# A nanobody against a DUF771 protein

How can a binder cover exposed aromatic and aliphatic side chains when charged lysines and glutamates lie right beside them? That is the problem posed by a helical surface on this DUF771 domain-containing protein from Lactobacillaceae. All structures and binding outcomes here come from computation, not measurement.

Target: MKQTIKFTTEVVIPPDKILIDSSEYEELLSDQLAGRWWNLKEVKQRTGHDANWLKDNILLVPKFRKQLDAENGGPVFYPGISGRDYQFEPVQFGKFLEVWFPVIFKELKSK

Starting nanobody: EVQLVESGGGLVQAGGSLRLSCVASGITIRNNGMAWYRQPPGNERDWVATIYLGTEMEADSVKGRFTVSRDNAKNTLYLQMNSLEPEDTATYYCWDADNKIWGQGTLVTVSS

Modelled complex:
């Protein structure tokens, strides 16, 4: 006669983490690596900040632009005179935001 | 095991200088967002400086006096503190933004 014991346990997910399937995670990474860059509208949706805020606090700040500009190997295409829109490589730009947003918001609140 | 270990704290007179070090082990910090925070006695932990790749930023309260840097070959983050004031007295912590880990802290006491 086969015996089994079943119990229920609780696993706490930290508030800054989520659970997803590994295959779903790999699909998200693959979509980003397929050469699909974000435009300003998509960045606004993901960050909650409009184009003027992004320009004033990030894109046109000289020390950030050196790192961000695709002409220097960075993840942002700056359109210049051509009238094209900004383009953002989502993996590297996302990491830039993760590092710098807490600092930028802290400095803004201190004013 | 992943660790950040700060050193270089101590007692210094106002106007003096100290250099803090944060040695990382178990991870490579070259491509990580790395930062210094400080916690004055009885107060919250405050941001001091951040370095990510080729960009550095220091808090306005320490701008011009403190400089964050790193040596990728030694896997070490530095904070050069000049023109120290009694208000700089705090425990200074190293933070790795990519791995979300803190060091143990090193105490800096600035006497008048």
């Amino acid at each position: 006669m086969k015996q089994t014991i079943k119990f229920t346990t609780e696993v706490v997910i930290p508030p800054d983490k989520i659970l997803i399937d590994s295959s779903e995670y790999e699909e998200l990474l693959s979509d980003q690596l397929a050469g699909r860059w974000w435009n300003l509208k998509e960045v606004k949706q993901r960050t909650g900040h409009d184009a003027n805020w992004l320009k004033d606090n990030i894109l046109l700040v000289p020390k950030f632009r050196k790192q961000l500009d695709a002409e220097n190997g960075g993840p942002v295409f700056y359109p210049g005179i051509s009238g094209r829109d900004y383009q953002f490589e989502p993996v590297q730009f996302g990491k830039f935001l993760e590092v710098w947003f807490p600092v930028i918001f802290k400095e803004l609140k201190s004013k | 095991e992943v660790q950040l270990v700060e050193s270089g704290g101590g007692l210094v007179q106002a106007g003096g200088s100290l250099r803090l070090s944060c040695v990382a082990s178990g991870i490579t910090i070259r491509n990580n967002g790395m930062a210094w925070y400080r916690q004055p006695p009885g107060n919250e932990r405050d941001w001091v400086a951040t370095i990510y790749l080729g960009t550095e930023m220091e808090a306005d309260s320490v701008k011009g006096r403190f400089t964050v840097s790193r040596d990728n070959a030694k896997n070490t983050l530095y904070l050069q503190m000049n023109s120290l004031e009694p208000e700089d007295t705090a425990t200074y912590y190293c933070w790795d933004a990519d791995n979300k880990i803190w060091g143990q802290g090193t105490l800096v006491t600035v006497s008048s």

Numbering is sequential along each chain, with no antibody scheme. Nanobody sites are called positions, while labels such as W100 always mean target residues. Each mutant is built on the baseline, the best design so far, and compared with it. Replacements carry forward only when a mutant becomes the baseline.

## The loops around V99 and W100

What follows from G to S at position 33 and M to Y at position 57? The CDR1 glycine grazes V99, and the CDR2 methionine lies against K63, W100 and V103.

Prediction: The mutant is predicted to bind far more weakly, and no reliable pose emerges. A rigid ring may not fit where methionine bends, though the serine could also be responsible.

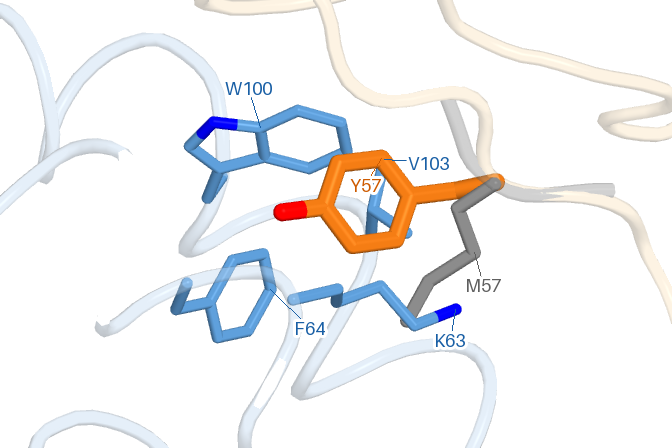
M to Y at position 57, overlaid on the earlier pose near K63, W100 and V103, with the old side chain gray, the new one orange and target residues blue. In every panel, a dashed line is a polar contact in that particular model; the text goes by what most predictions agree on, which may be fewer bonds.

What does D to F at position 98 do? This CDR3 aspartate forms a salt bridge with K95.

Prediction: It is predicted to improve binding, and the mutant becomes the baseline. Phenylalanine packs against K95, E98 and V99, while position 57 loses touch with K63. Covering nonpolar carbon may help, as may removing a negative charge near E98.

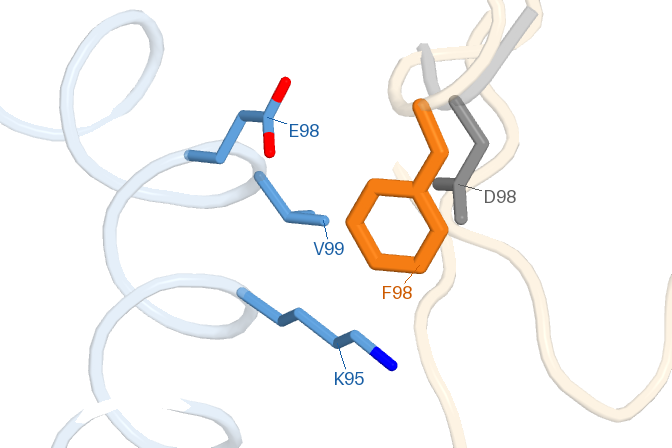
D to F at position 98, with K95, E98 and V99.

Now consider T to P at position 50, Y to R at 52, A to E at 59 and F to A at 98. Threonine contacts W100, tyrosine covers V99 and W100, alanine skims E107, and phenylalanine meets K95, E98 and V99. How does this mutant compare?

Prediction: It underperforms badly in silico, with no dependable pose. Proline could distort the strand, and the new charges may suit neither the hydrophobic patch nor E107.

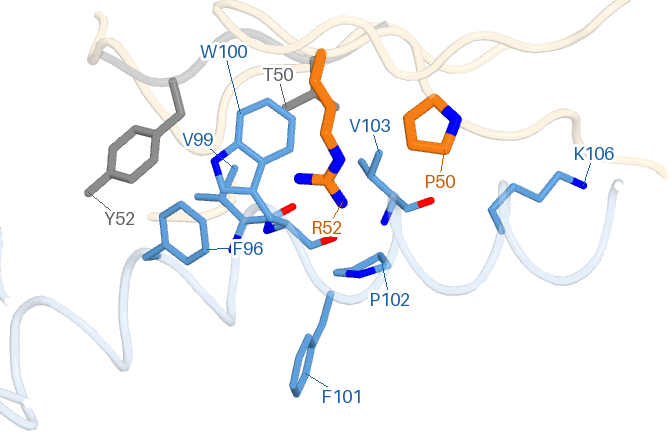
Y to R at position 52 and T to P at 50, overlaid on the earlier pose near V99, W100 and V103.

What about G to L at position 33, T to M at 55, A to Q at 59 and A to R at 97? Glycine brushes V99, and the alanines lie near E107 and against V99, respectively. Threonine hydrogen-bonds to Q67 and the K63 backbone while packing against K63, F64 and W100.

Prediction: These replacements are predicted to impair binding severely, leaving the pose uncertain. All four add bulk, so crowding is plausible, and methionine lacks threonine's hydroxyl.

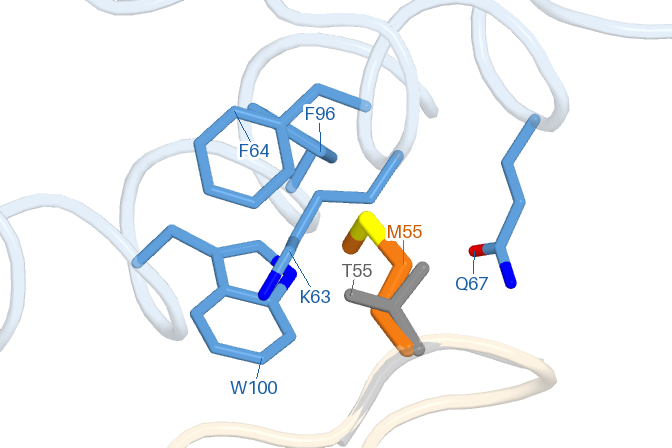
T to M at position 55, overlaid on the earlier pose near K63, F64, Q67 and W100.

How do T to G at position 50 and T to I at 55 fare? Both threonines touch W100, and the second also hydrogen-bonds to K63 and Q67.

Prediction: The mutant is predicted to bind more weakly. Glycine hardly reaches W100, and isoleucine packs against K63, F64, Q67 and W100 without those hydrogen bonds. Position 98 loses contact with E98. Extra packing from positions 52 and 57 apparently cannot compensate.

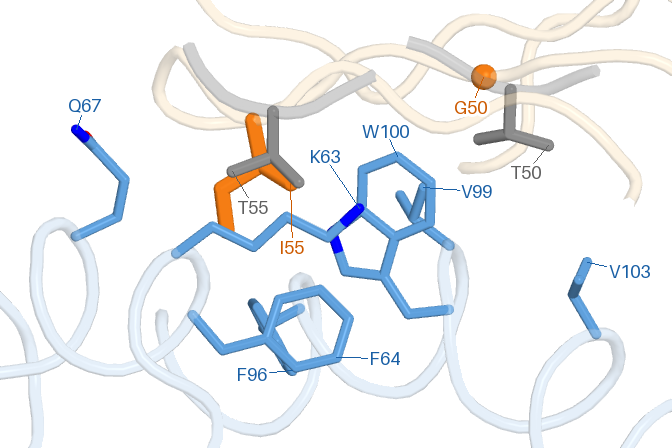
T to I at position 55 and T to G at 50, with K63, Q67 and W100.

## CDR3 and its neighbors along the K95 helix

Take G to R at position 54, A to G at 59, F to Y at 98 and K to R at 100. Glycine and alanine only graze Q67 and E107, respectively; phenylalanine covers K95, E98 and V99; lysine pairs with E98. What happens?

Prediction: Binding is predicted to be much weaker, and the pose is unresolved. Both CDR3 replacements are conservative, but with four made together the cause stays unclear.

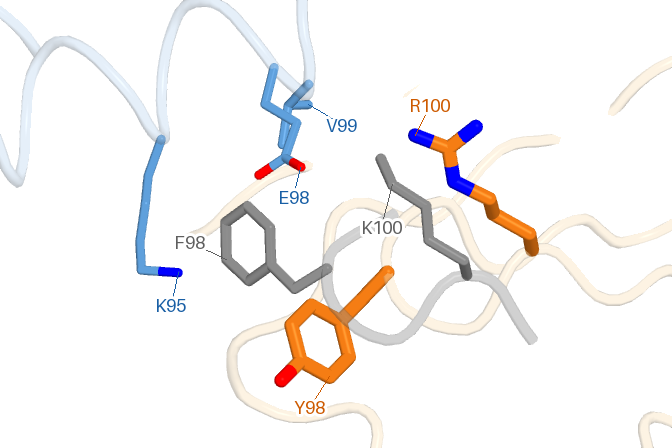
F to Y at position 98 and K to R at 100, with K95, E98 and V99.

What comes of E to T at position 56 and F to S at 98? Glutamate lightly touches K63 and W100, while phenylalanine rests on K95, E98 and V99.

Prediction: The mutant performs about equally in silico, so the baseline stays. Threonine keeps the light contacts, and serine merely brushes V99. Unless threonine offsets a loss, the earlier gain at position 98 may owe more to removing aspartate than to adding a ring.

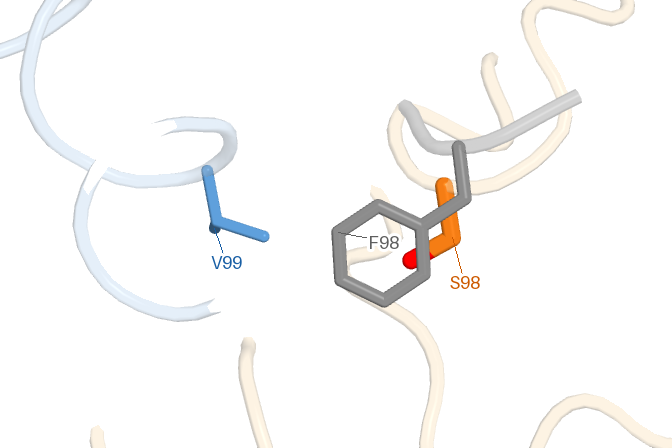
F to S at position 98 beside V99, with the old binder overlaid on the new pose.

How does the design respond to Y to I at position 52, G to T at 54 and A to G at 97? Tyrosine contacts V99 and W100, glycine skims Q67, and alanine sits against V99.

Prediction: The mutant underperforms by a wide margin in silico, and its placement is unreliable. Coverage of V99 may suffer from two sides, and isoleucine offers no polar group.

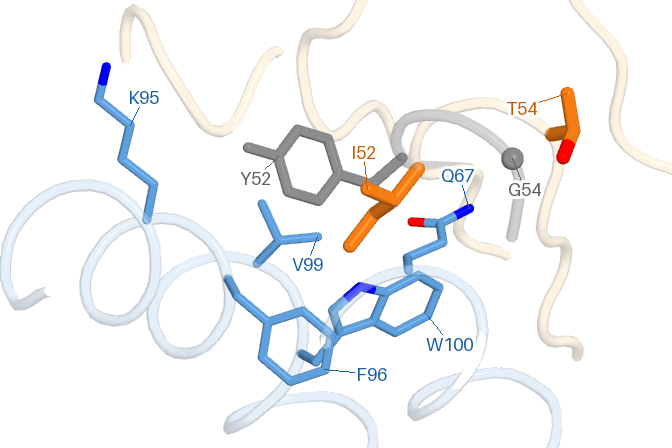
Y to I at position 52 and G to T at 54, overlaid on the earlier pose near Q67, V99 and W100.

What if G to A at position 33 accompanies F to D at 98 and K to I at 100? Glycine is just within reach of V99, phenylalanine packs on K95, E98 and V99, and lysine makes a salt bridge with E98.

Prediction: The set is predicted to impair binding greatly and yields no trustworthy pose. E98 would lose a positive partner and gain a negative neighbor, a likely penalty, although position 33 may contribute.

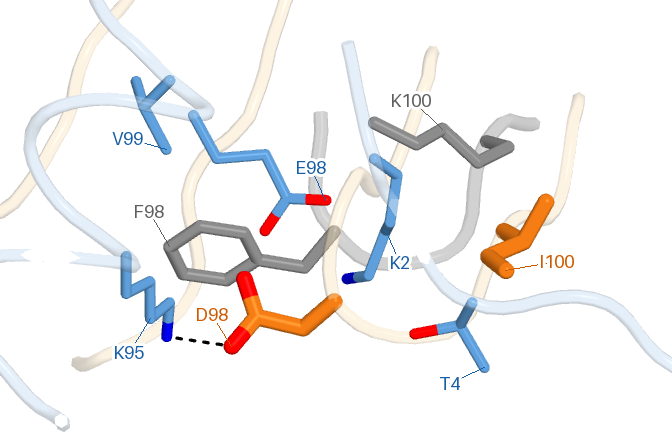
F to D at position 98 and K to I at 100, with K95, E98 and V99.

What is the effect of N to A at position 32 and A to V at 97? Asparagine has no lasting target contact, and alanine touches V99.

Prediction: The mutant is predicted to bind more tightly and becomes the baseline. Valine reaches both E98 and V99, position 57 regains K63, and position 32 still makes no steady contact. Fuller packing by valine is plausible, but an indirect effect from CDR1 remains possible.

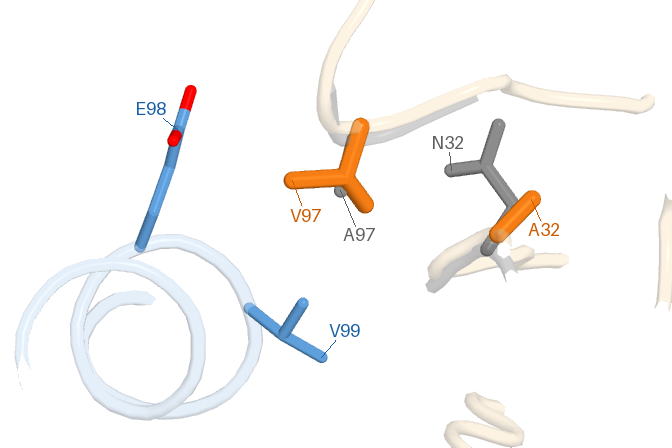
A to V at position 97 and N to A at 32, with E98 and V99.

## CDR2 from Q67 to V103

How do Y to Q at position 52 and F to I at 98 compare with the baseline? Tyrosine now makes a backbone hydrogen bond with Q67 and packs against K95, F96, V99 and W100. Phenylalanine contacts K95, E98 and V99.

Prediction: This pair underperforms in silico. Glutamine hydrogen-bonds to Q67 and W100 and still packs on V99 and W100, while isoleucine retains E98 and V99. Neither covers K95, and position 97 loses E98, so thinner packing along that helix may be the cost.

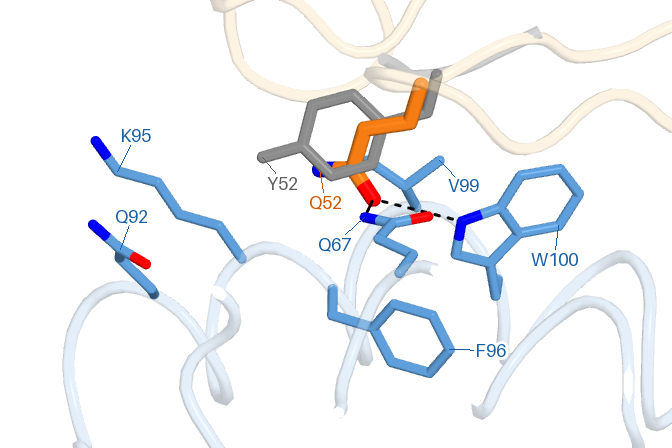
Y to Q at position 52, with Q67, K95, V99 and W100.

Next come Y to H at position 52, G to F at 54, M to A at 57 and A to L at 59. Tyrosine spans Q67, K95, F96, V99 and W100, and methionine contacts K63, F64, W100 and V103. Glycine grazes K66 and Q67, and alanine grazes E107. What results?

Prediction: The mutant outperforms in silico and takes over as baseline. Histidine hydrogen-bonds to Q67 and packs against V99 and W100, while alanine at 57 touches only W100. Phenylalanine skims Q67, and leucine skims K106. Smaller residues beside W100 might ease the fit, but the contacts do not clearly explain the gain.

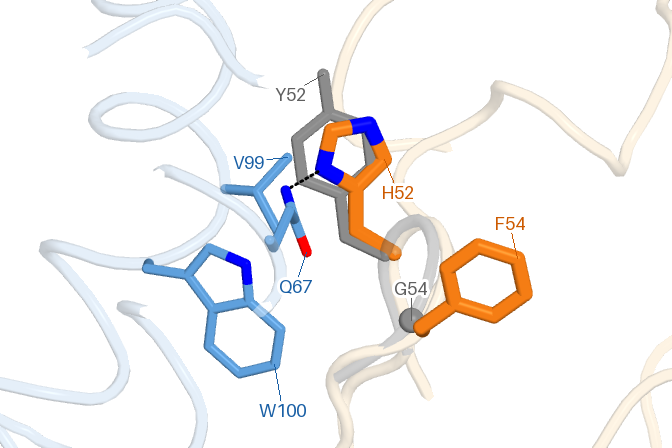
Y to H at position 52 and G to F at 54, near Q67, V99 and W100, with the old binder overlaid on the new pose.

What about H to Q at position 52, F to E at 54 and E to V at 56? Histidine bonds to Q67 and contacts V99 and W100. Phenylalanine lightly touches Q67, as glutamate does K63 and W100.

Prediction: The combination is predicted to improve binding, giving a new baseline. Glutamine keeps the packing and hydrogen-bonds to both Q67 and W100. Glutamate at 54 brushes K66, and valine brushes K63 and W100. Position 55 loses its K63 backbone bond, while the aspartate at 60 no longer sits close to E107. The added bond and reduced repulsion may both help. Glutamine also appeared in a weaker mutant, so its value may depend on its companions.

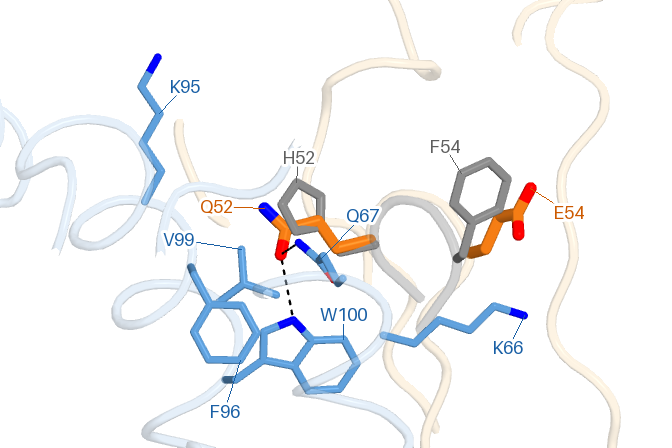
H to Q at position 52 and F to E at 54, with K66, Q67 and W100.

What does T to W at position 50 do alone? Threonine now rests against W100 and V103.

Prediction: The mutant is predicted to bind far more weakly, without a credible pose. This single replacement suggests there is too little room for an indole ring.

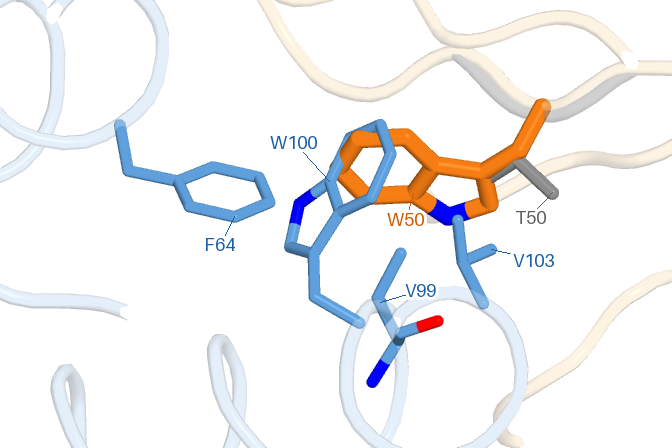
T to W at position 50, overlaid on the earlier pose near W100 and V103.

And T to E at position 50 with A to Y at 57? Both original residues contact W100, and threonine also meets V103.

Prediction: In silico the mutant underperforms sharply, and no pose is well supported. Burying a carboxylate on hydrophobic surface is probably costly, and tyrosine at 57 again accompanies a large predicted loss.

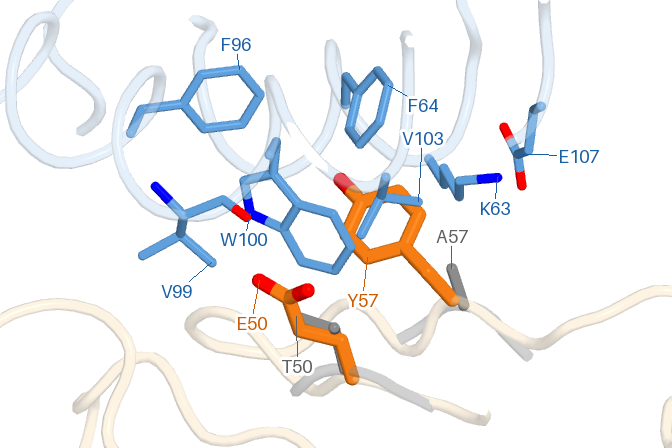
A to Y at position 57 and T to E at 50, overlaid on the earlier pose near W100 and V103.

What follows from Q to Y at position 52 and A to R at 57? Glutamine bonds to Q67 and W100 and packs on V99 and W100, while alanine touches W100.

Prediction: The pair is predicted to impair binding. Tyrosine covers K95, F96, V99 and W100, and arginine packs against W100 and V103 and forms a salt bridge with E107. However, glutamine's hydrogen bonds disappear and position 53 leaves Q67, losses that may outweigh the broader contact.

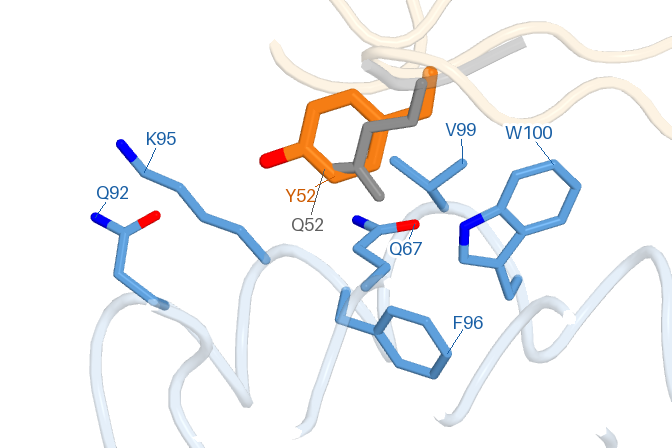
Q to Y at position 52, with Q67, K95, F96, V99 and W100.

How do Q to N at position 52 and V to K at 97 fare? Glutamine links Q67 and W100, and valine packs against E98 and V99.

Prediction: Much weaker binding is predicted, with the pose left in doubt. Asparagine may be too short to reach both partners, and lysine may fit poorly against V99.

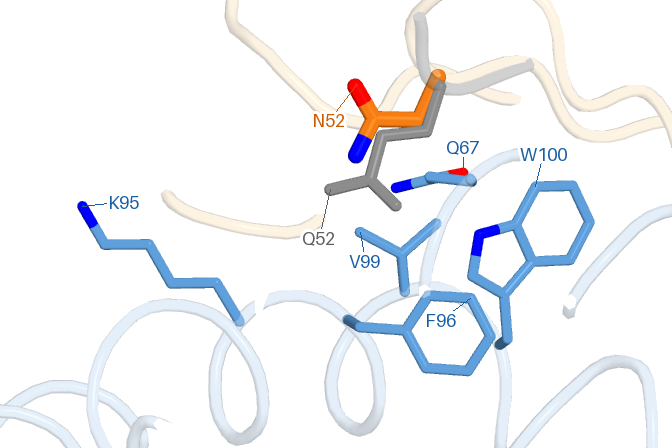
Q to N at position 52, overlaid on the earlier pose near Q67, V99 and W100.

## The whole interface

The best design is the baseline that gained Q, E and V at positions 52, 54 and 56. It also carries A at 32 and 57, L at 59, V at 97 and F at 98. It far outperforms the start in silico, with a confidently modelled interface.

Final nanobody: EVQLVESGGGLVQAGGSLRLSCVASGITIRNAGMAWYRQPPGNERDWVATIQLETVAELDSVKGRFTVSRDNAKNTLYLQMNSLEPEDTATYYCWDVFNKIWGQGTLVTVSS

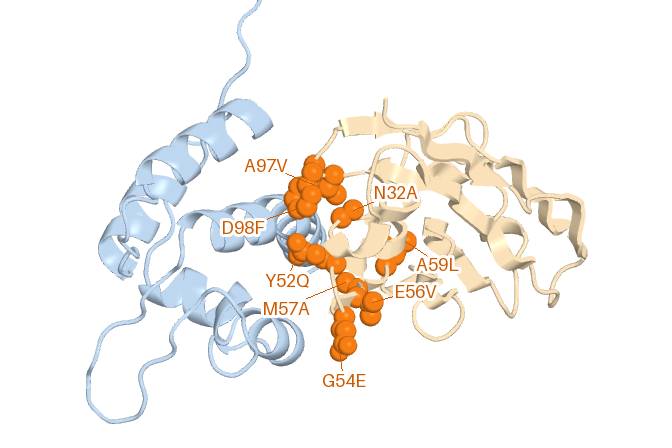
The final complex, with the target pale blue, the binder pale orange and side chains that differ from the start as orange spheres.

The predictions favor compact side chains around W100: threonine at positions 50 and 55 and alanine at 57. In this setting, position 52 suits glutamine, which packs while hydrogen-bonding to Q67 and W100. Leucine at 53 and threonine at 55 also engage Q67, and framework tryptophan at 47 covers V103. Over V99, the favored residues are valine at 97 and an uncharged side chain at 98, where phenylalanine is retained but may not be essential. Salt bridges sit at the edges, from lysine at 100 to E98 and from aspartate at 46 to K106.

The clearest things to avoid are tryptophan at position 50 and aspartate at 98. More tentatively, since these changes come only in combinations, the predictions disfavor replacing glycine at 33, large residues at 57, positive charge at 97 and losing the hydroxyl at 55.